Designing a Minibinder Against Bacterial Thioredoxin

The starting design is an 89-residue minibinder that lays a helix and the loop after it against bacterial thioredoxin. All structures and outcomes described here are computed predictions, and none has been checked by experiment.

Target sequence: MDVSSETFETDVIERSREVPVIVDFWAPWCGPCHMLAPVLEREVERRGGAVELVKVNIDDNPDIARRFAISGIPAVKAFSDGAVVKEFVGAVPPVVVAGFLDALRDEVAA

Starting binder sequence: SNLSKETVEELKEFAKEKIEELLEKVDDDDDKKEVAKLVGEAQMEILKKLMENGADLEGLTFWPMGGQTHKEFIRKMAETFEKVIEKNQ

Predicted complex (target, then binder):
Amino acid sequence: MDVSSETFETDVIERSREVPVIVDFWAPWCGPCHMLAPVLEREVERRGGAVELVKVNIDDNPDIARRFAISGIPAVKAFSDGAVVKEFVGAVPPVVVAGFLDALRDEVAA
Amino acid sequence: SNLSKETVEELKEFAKEKIEELLEKVDDDDDKKEVAKLVGEAQMEILKKLMENGADLEGLTFWPMGGQTHKEFIRKMAETFEKVIEKNQ
Repeated sequence: MDVSSETFETDVIERSREVPVIVDFWAPWCGPCHMLAPVLEREVERRGGAVELVKVNIDDNPDIARRFAISGIPAVKAFSDGAVVKEFVGAVPPVVVAGFLDALRDEVAA
Repeated sequence: SNLSKETVEELKEFAKEKIEELLEKVDDDDDKKEVAKLVGEAQMEILKKLMENGADLEGLTFWPMGGQTHKEFIRKMAETFEKVIEKNQ
């Protein structure tokens, strides 16, 4: 799901009060972003709605990129209760993505 | 992974060639979205070659296009690839 400045508060901040929201910060020119995206999609799908995944194009949404201090892409931030609770930056192997999502589930299961 | 000096030099030359091909296709007054597509395609070609040769790409990031001409961004991208490739030696 693509999220913009107009929908970010609803689809990420408010939604993260119901379920953790993983935000993939990317741009069309970013090769490693295109490598990471299908891995994120597969690992989120495997967790059956326990987390949700959205994408923010930083070229189209520079204000969101500035708000969250994005200094390199791909960047992934997990939101819970309206705040960033975990993140990573850069191309990472699938096992790292899986560990990220599993650790997130354990921390927000309250 | 540690790659031989010969492999690192071959990868650097491949990346340089792809960057030069990209620079020939791009003018600084071209549409930003069209340039972004060409840049993405060139990056994927270079990344595929690096992965086929066993290069470690963990943590690779790129900084957004902004405040730079298209060609300035592409040349900075080339520097990033060169550094990543050299780290594999």

Helix 2 of the binder sets A36 and V39 against target W29, while its Q43, M44, L47 and M51 cover target G31, P32 and M35. In the following loop, binder G59 and L60 make backbone hydrogen bonds with target A91, and F62 does so with target I73. Binder F62, P64 and, from helix 3, F73 also gather around target W29. Each candidate makes one or more swaps in the parent, meaning the best binder so far.

The bottom line on L47M is poorer predicted binding. Leucine at this helix 2 position rests against target G31, P32 and M35, and methionine meets the same residues, so the contacts do not explain the loss.

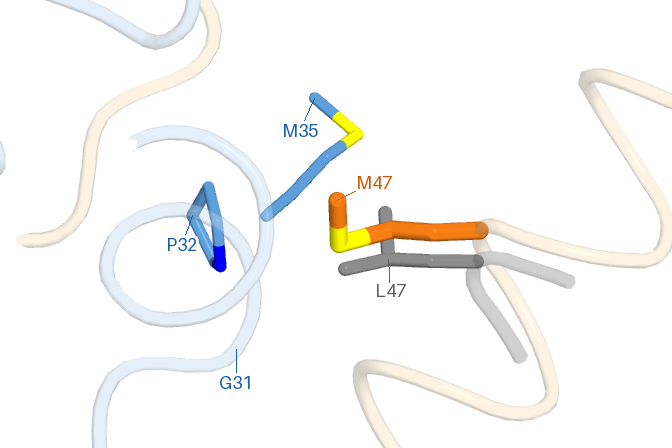
L47M beside target G31, P32 and M35, with the old side chain gray, the new one orange and target residues blue. Only one of the repeated predictions is pictured each time, with dashes for its possible hydrogen bonds; a bond that most other predictions lack is treated as absent in the text.

If P64A is applied to the binder, binding is expected to go down. The loop proline lies against target W29 and I58, whereas alanine only grazes W29. In this parent, the ring probably supplies nonpolar contact that a methyl group cannot replace.

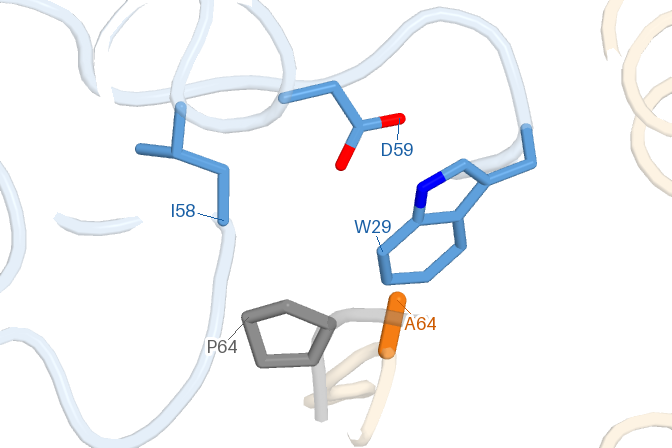
P64A with target W29, I58 and D59.

Carrying M44H, the binder is predicted to be greatly impaired relative to the parent. The helix 2 methionine covers target G31 and M35, but the histidine candidate cannot be placed reliably on the target. A rigid, polar ring may be ill suited to a patch that accepts a flexible, nonpolar chain.

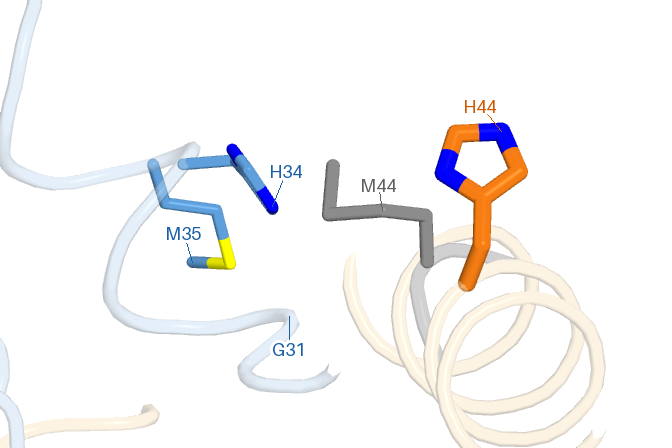
M44H with target G31, H34 and M35.

The predicted outcome for M44E + L47N is a large loss of affinity. The original side chains together cover target G31, P32 and M35, and without them no dependable binding arrangement emerges. Burying a carboxylate and an amide on this nonpolar surface is likely costly, though the share of each swap is unknown.

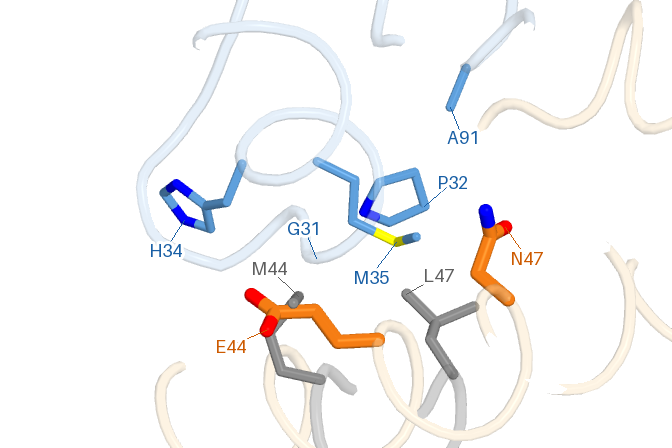
M44E + L47N with target G31, P32, H34, M35 and A91.

On the matter of E58K, modelled binding suffers. The loop glutamate leans on target P93, while lysine finds no lasting partner. The backbone hydrogen bonds from binder G59 and L60 to target A91 also disappear, suggesting that the charge reversal unsettles this stretch of loop.

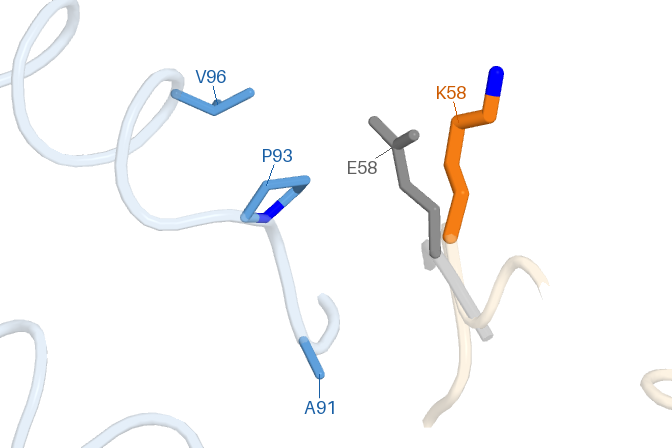
E58K with target A91, P93 and V96.

For F62R, predicted binding to the target is much lower. The loop phenylalanine fits against target W29 and P32 while its backbone bonds to target I73. With arginine, the binder's placement becomes uncertain, plausibly because a charged group is hard to bury between those nonpolar rings.

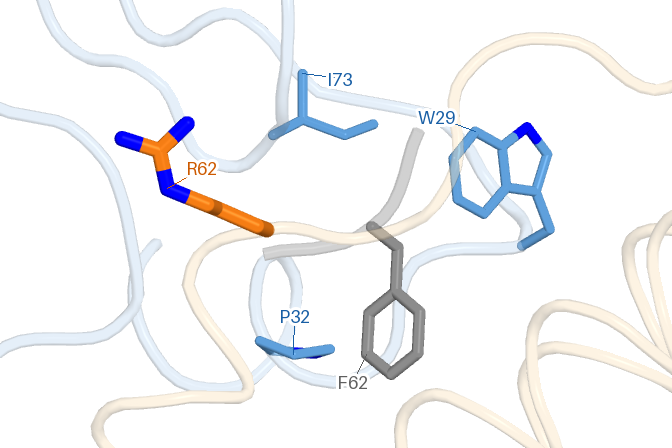
F62R laid onto the earlier design's pose, with target W29, P32 and I73.

The bottom line on G40S is improved predicted binding. Glycine in helix 2 hardly reaches target P28 and W29, whereas serine sits against W29 and binder A36 gains contact with target P28. A small side chain may fill a gap here. The gain comes although binder L47 leaves target G31, E58 leaves target P93, and G59 loses its bond to target A91. This candidate becomes the parent.

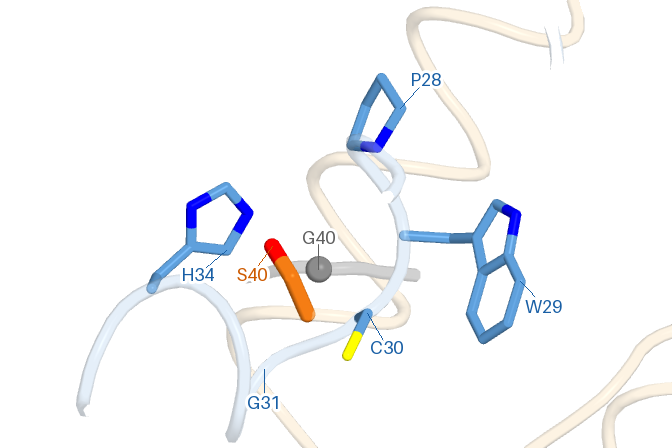
G40S with target P28, W29, C30, G31 and H34.

If S40H + M44F is applied, binding is expected to fall sharply. Histidine keeps the serine's contact with target W29 and adds target H34, but phenylalanine gives up the methionine's hold on target G31 and M35. The rings may be too bulky for this face of helix 2, although neither swap is tested alone.

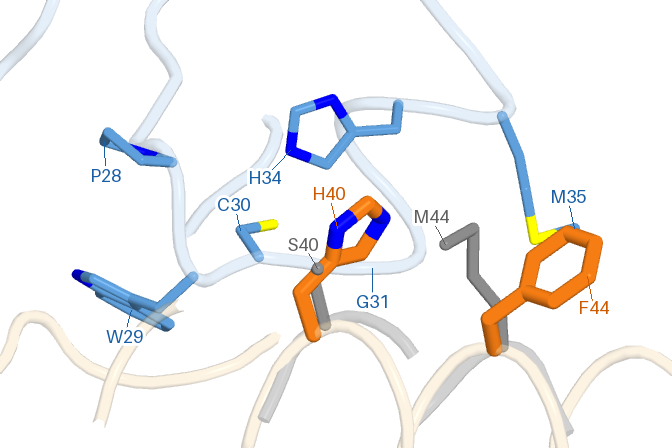
S40H + M44F with target residues including W29, G31, H34 and M35.

Carrying F62Y, the binder is computed to bind far less well than the parent. Tyrosine loses the contacts with target W29 and P32 and the backbone bond to target I73, and merely brushes target G72. Its added hydroxyl seems poorly accommodated where the plain ring sits.

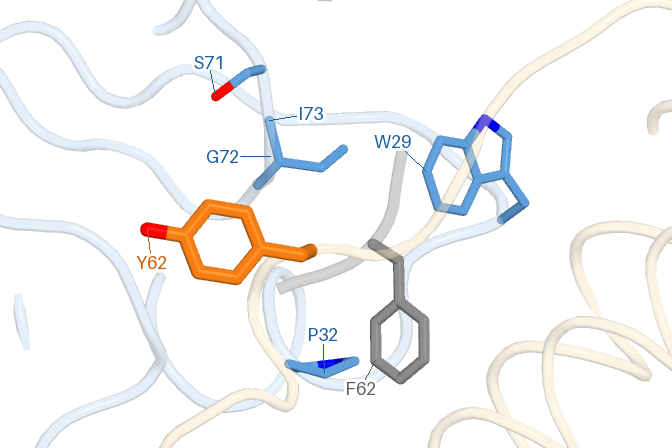
F62Y with target W29, P32, S71, G72 and I73.

The predicted outcome for L60M is a loss of affinity. In this parent the loop leucine only skims target I73, P74 and G90. Methionine is similarly loose, adding a faint touch on target A91, so the contacts offer no clear cause.

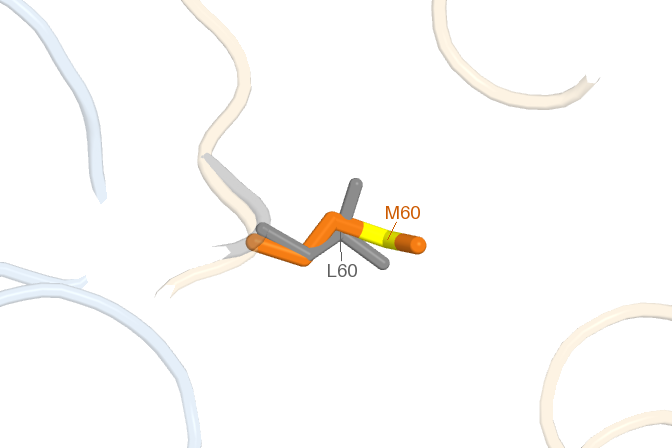
L60M, with no target residue close enough to be drawn.

On the matter of P64A, now in the parent containing S40, modelled binding improves. Here proline contacts target W29 but not I58, and alanine keeps the W29 contact, although binder W63 loses target I73. The ring may have less to offer than in the starting design, which would account for the earlier penalty vanishing but not for the gain. The swap is carried forward with G40S.

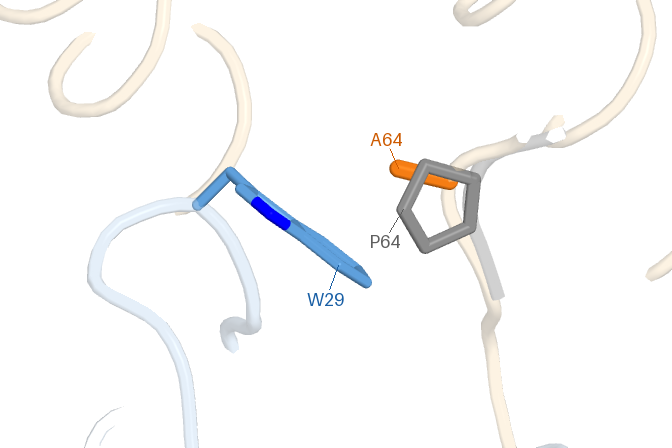
P64A with target W29.

For Q43R, predicted binding is much lower. The helix 2 glutamine lies over target G31 and P32 and hydrogen-bonds to the G31 backbone. The arginine candidate has no trustworthy bound structure, which suggests that a longer, charged side chain cannot reproduce this close fit.

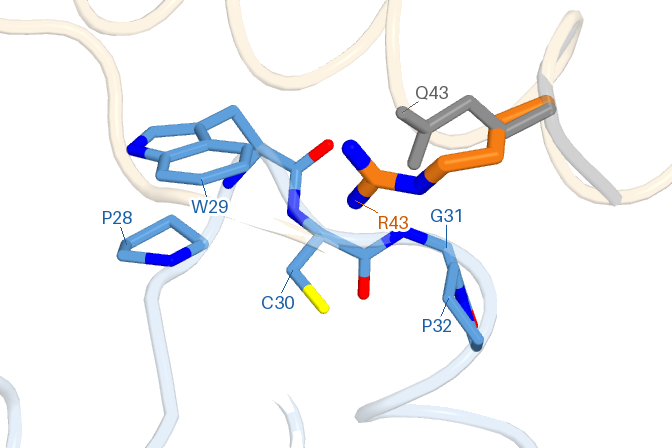
Q43R laid onto the earlier design's pose, with target P28, W29, C30, G31 and P32.

The bottom line on L47Q + G59I is far poorer predicted binding. In the parent, L47 meets target P32 and M35, and G59 lightly touches target V89; the candidate settles into no convincing position. Glutamine may be too polar for its patch, or branched isoleucine may strain the loop, and the effects cannot be separated.

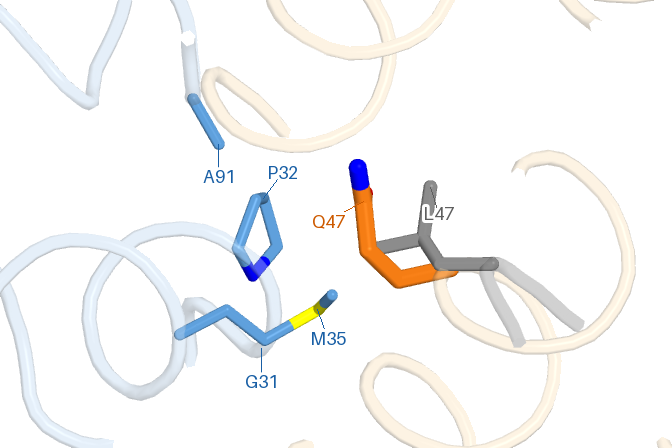
L47Q laid onto the earlier design's pose, with target G31, P32, M35 and A91.

If L47M + M65P is applied, binding is expected to go up. Methionine 47 keeps the leucine's contacts with target P32 and M35, while loop position 65 makes no persistent target contact before or after. Binder G59 and L60 regain their backbone bonds to target A91, and M51 leaves target M35. Proline may stiffen the loop in a useful shape, but L47M alone was tried only in a different parent, so neither swap can take the credit. Both pass into the new parent.

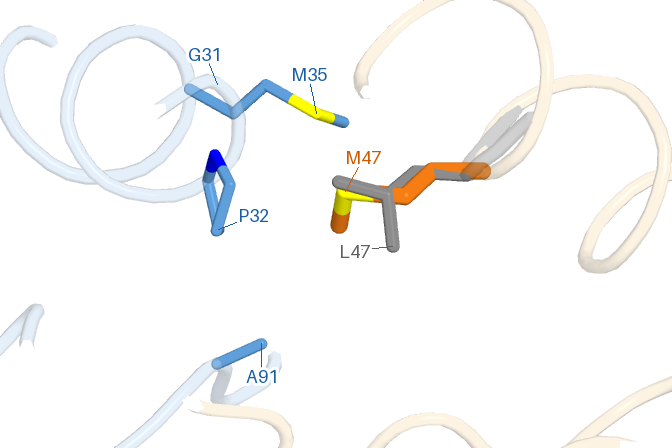
L47M with target G31, P32, M35 and A91.

Carrying F62Y, the binder is predicted to be severely impaired relative to this new parent. This time tyrosine retains the contacts with target W29, P32 and I73, but binder G59 and L60 lose their bonds to target A91, and W63 leaves target G72. The hydroxyl may be accommodated only at the expense of the surrounding loop.

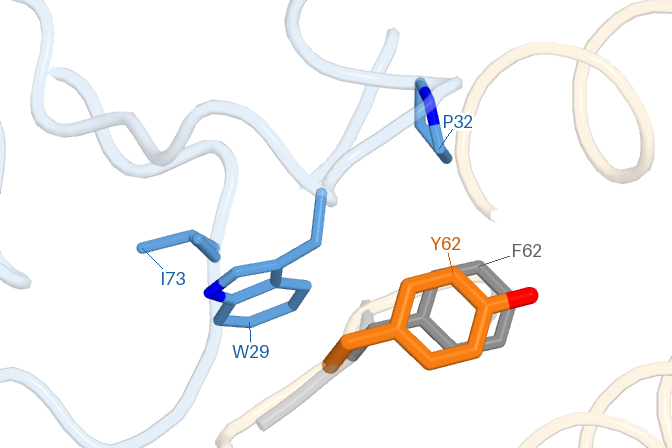
F62Y with target W29, P32 and I73.

The predicted outcome for E58D + F62L is a loss of affinity. Aspartate settles against target P93, which glutamate only grazes in this parent. Leucine preserves the phenylalanine's contacts with target W29 and P32 and its bond to target I73. These contacts leave the decline unexplained.

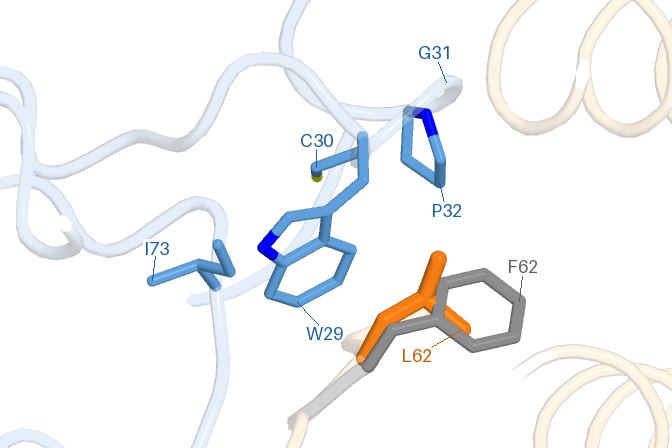
F62L with target W29, C30, G31, P32 and I73.

On the matter of F62L alone, modelled binding suffers, so this swap needs no help from E58D to do harm. Leucine again keeps the same target partners, and binder Q43 even gains a hydrogen bond to the target W29 backbone. A broad aromatic ring probably fits target W29 and P32 more closely than a smaller aliphatic group does.

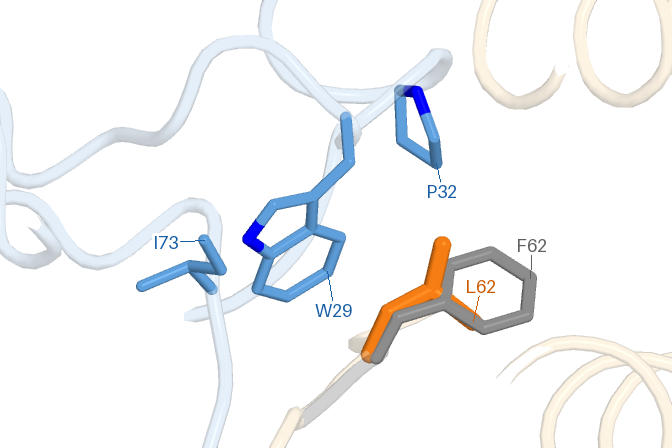
F62L with target W29, P32 and I73.

For E58A, predicted binding is about steady. Glutamate makes only glancing contact with target A91, V92, P93 and V96, and alanine with A91 alone. The side chain appears to contribute little in this parent, which stays unchanged.

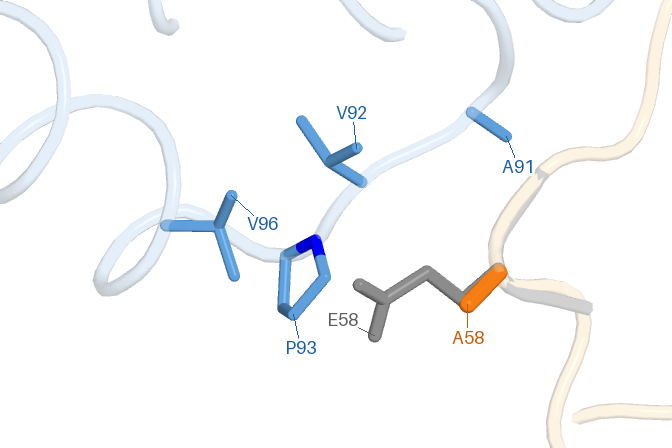
E58A with target A91, V92, P93 and V96.

The bottom line on S40M + W63P is poorer predicted binding. Methionine reaches target H34 as well as W29. However, the loop tryptophan spreads across target I58, I70, S71 and G72, whereas proline only brushes target W29, S71 and G72. Binder L60 also loses its bond to target A91, and A64 leaves target W29. Removing the broad tryptophan surface is a plausible cause, though neither swap is isolated.

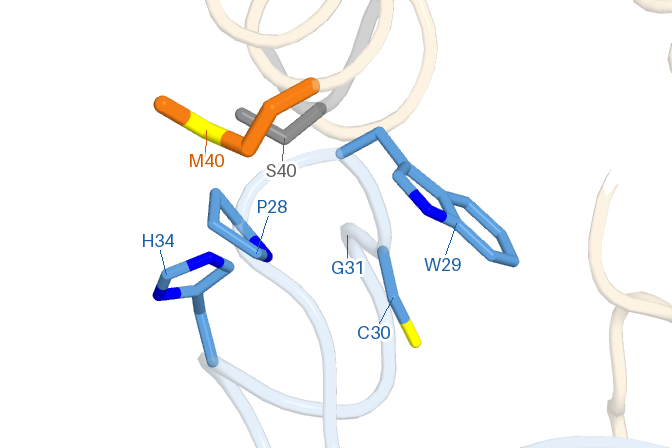
S40M with target P28, W29, C30, G31 and H34.

The best design overall carries G40S + L47M + P64A + M65P. It is predicted to bind far better than the starting design, with a confidently modelled interface that includes a salt bridge from binder K32 to target D59.

Final binder sequence: SNLSKETVEELKEFAKEKIEELLEKVDDDDDKKEVAKLVSEAQMEIMKKLMENGADLEGLTFWAPGGQTHKEFIRKMAETFEKVIEKNQ

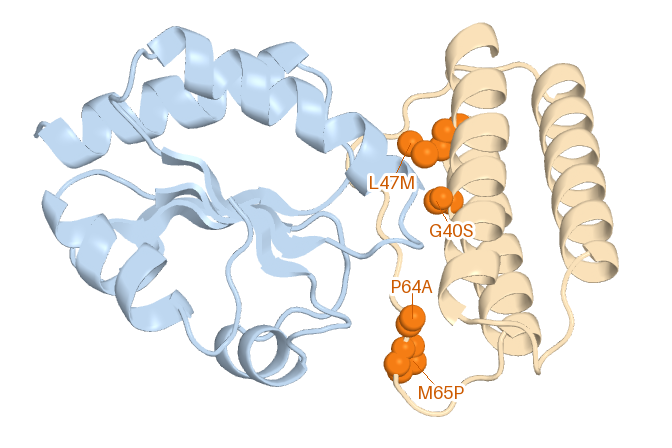
The whole final complex, with the target pale blue, the binder pale orange and the side chains that differ from the start as orange spheres.

The predictions favor a binder that surrounds target W29 and covers the nonpolar patch at target G31, P32 and M35. On helix 2, this means a small serine at 40 alongside A36 and V39, glutamine at 43 to bond with the target backbone, methionine at 44, and leucine or methionine at 47, depending on the rest of the design. In the binder's loop, they favor phenylalanine at 62, probably a broad tryptophan at 63, and a backbone able to pair with target I73 and A91. Alanine at 64 is favored once S40 is present, and proline at 65 in company with M47.

The predictions argue against histidine at binder position 44, polar replacement of 44 and 47 together, rings at 40 and 44 together, arginine at 43, lysine at 58, and arginine, tyrosine or leucine at 62. They also favor retesting a swap when the parent changes, since the same swap can lower computed affinity in one design and raise it in another.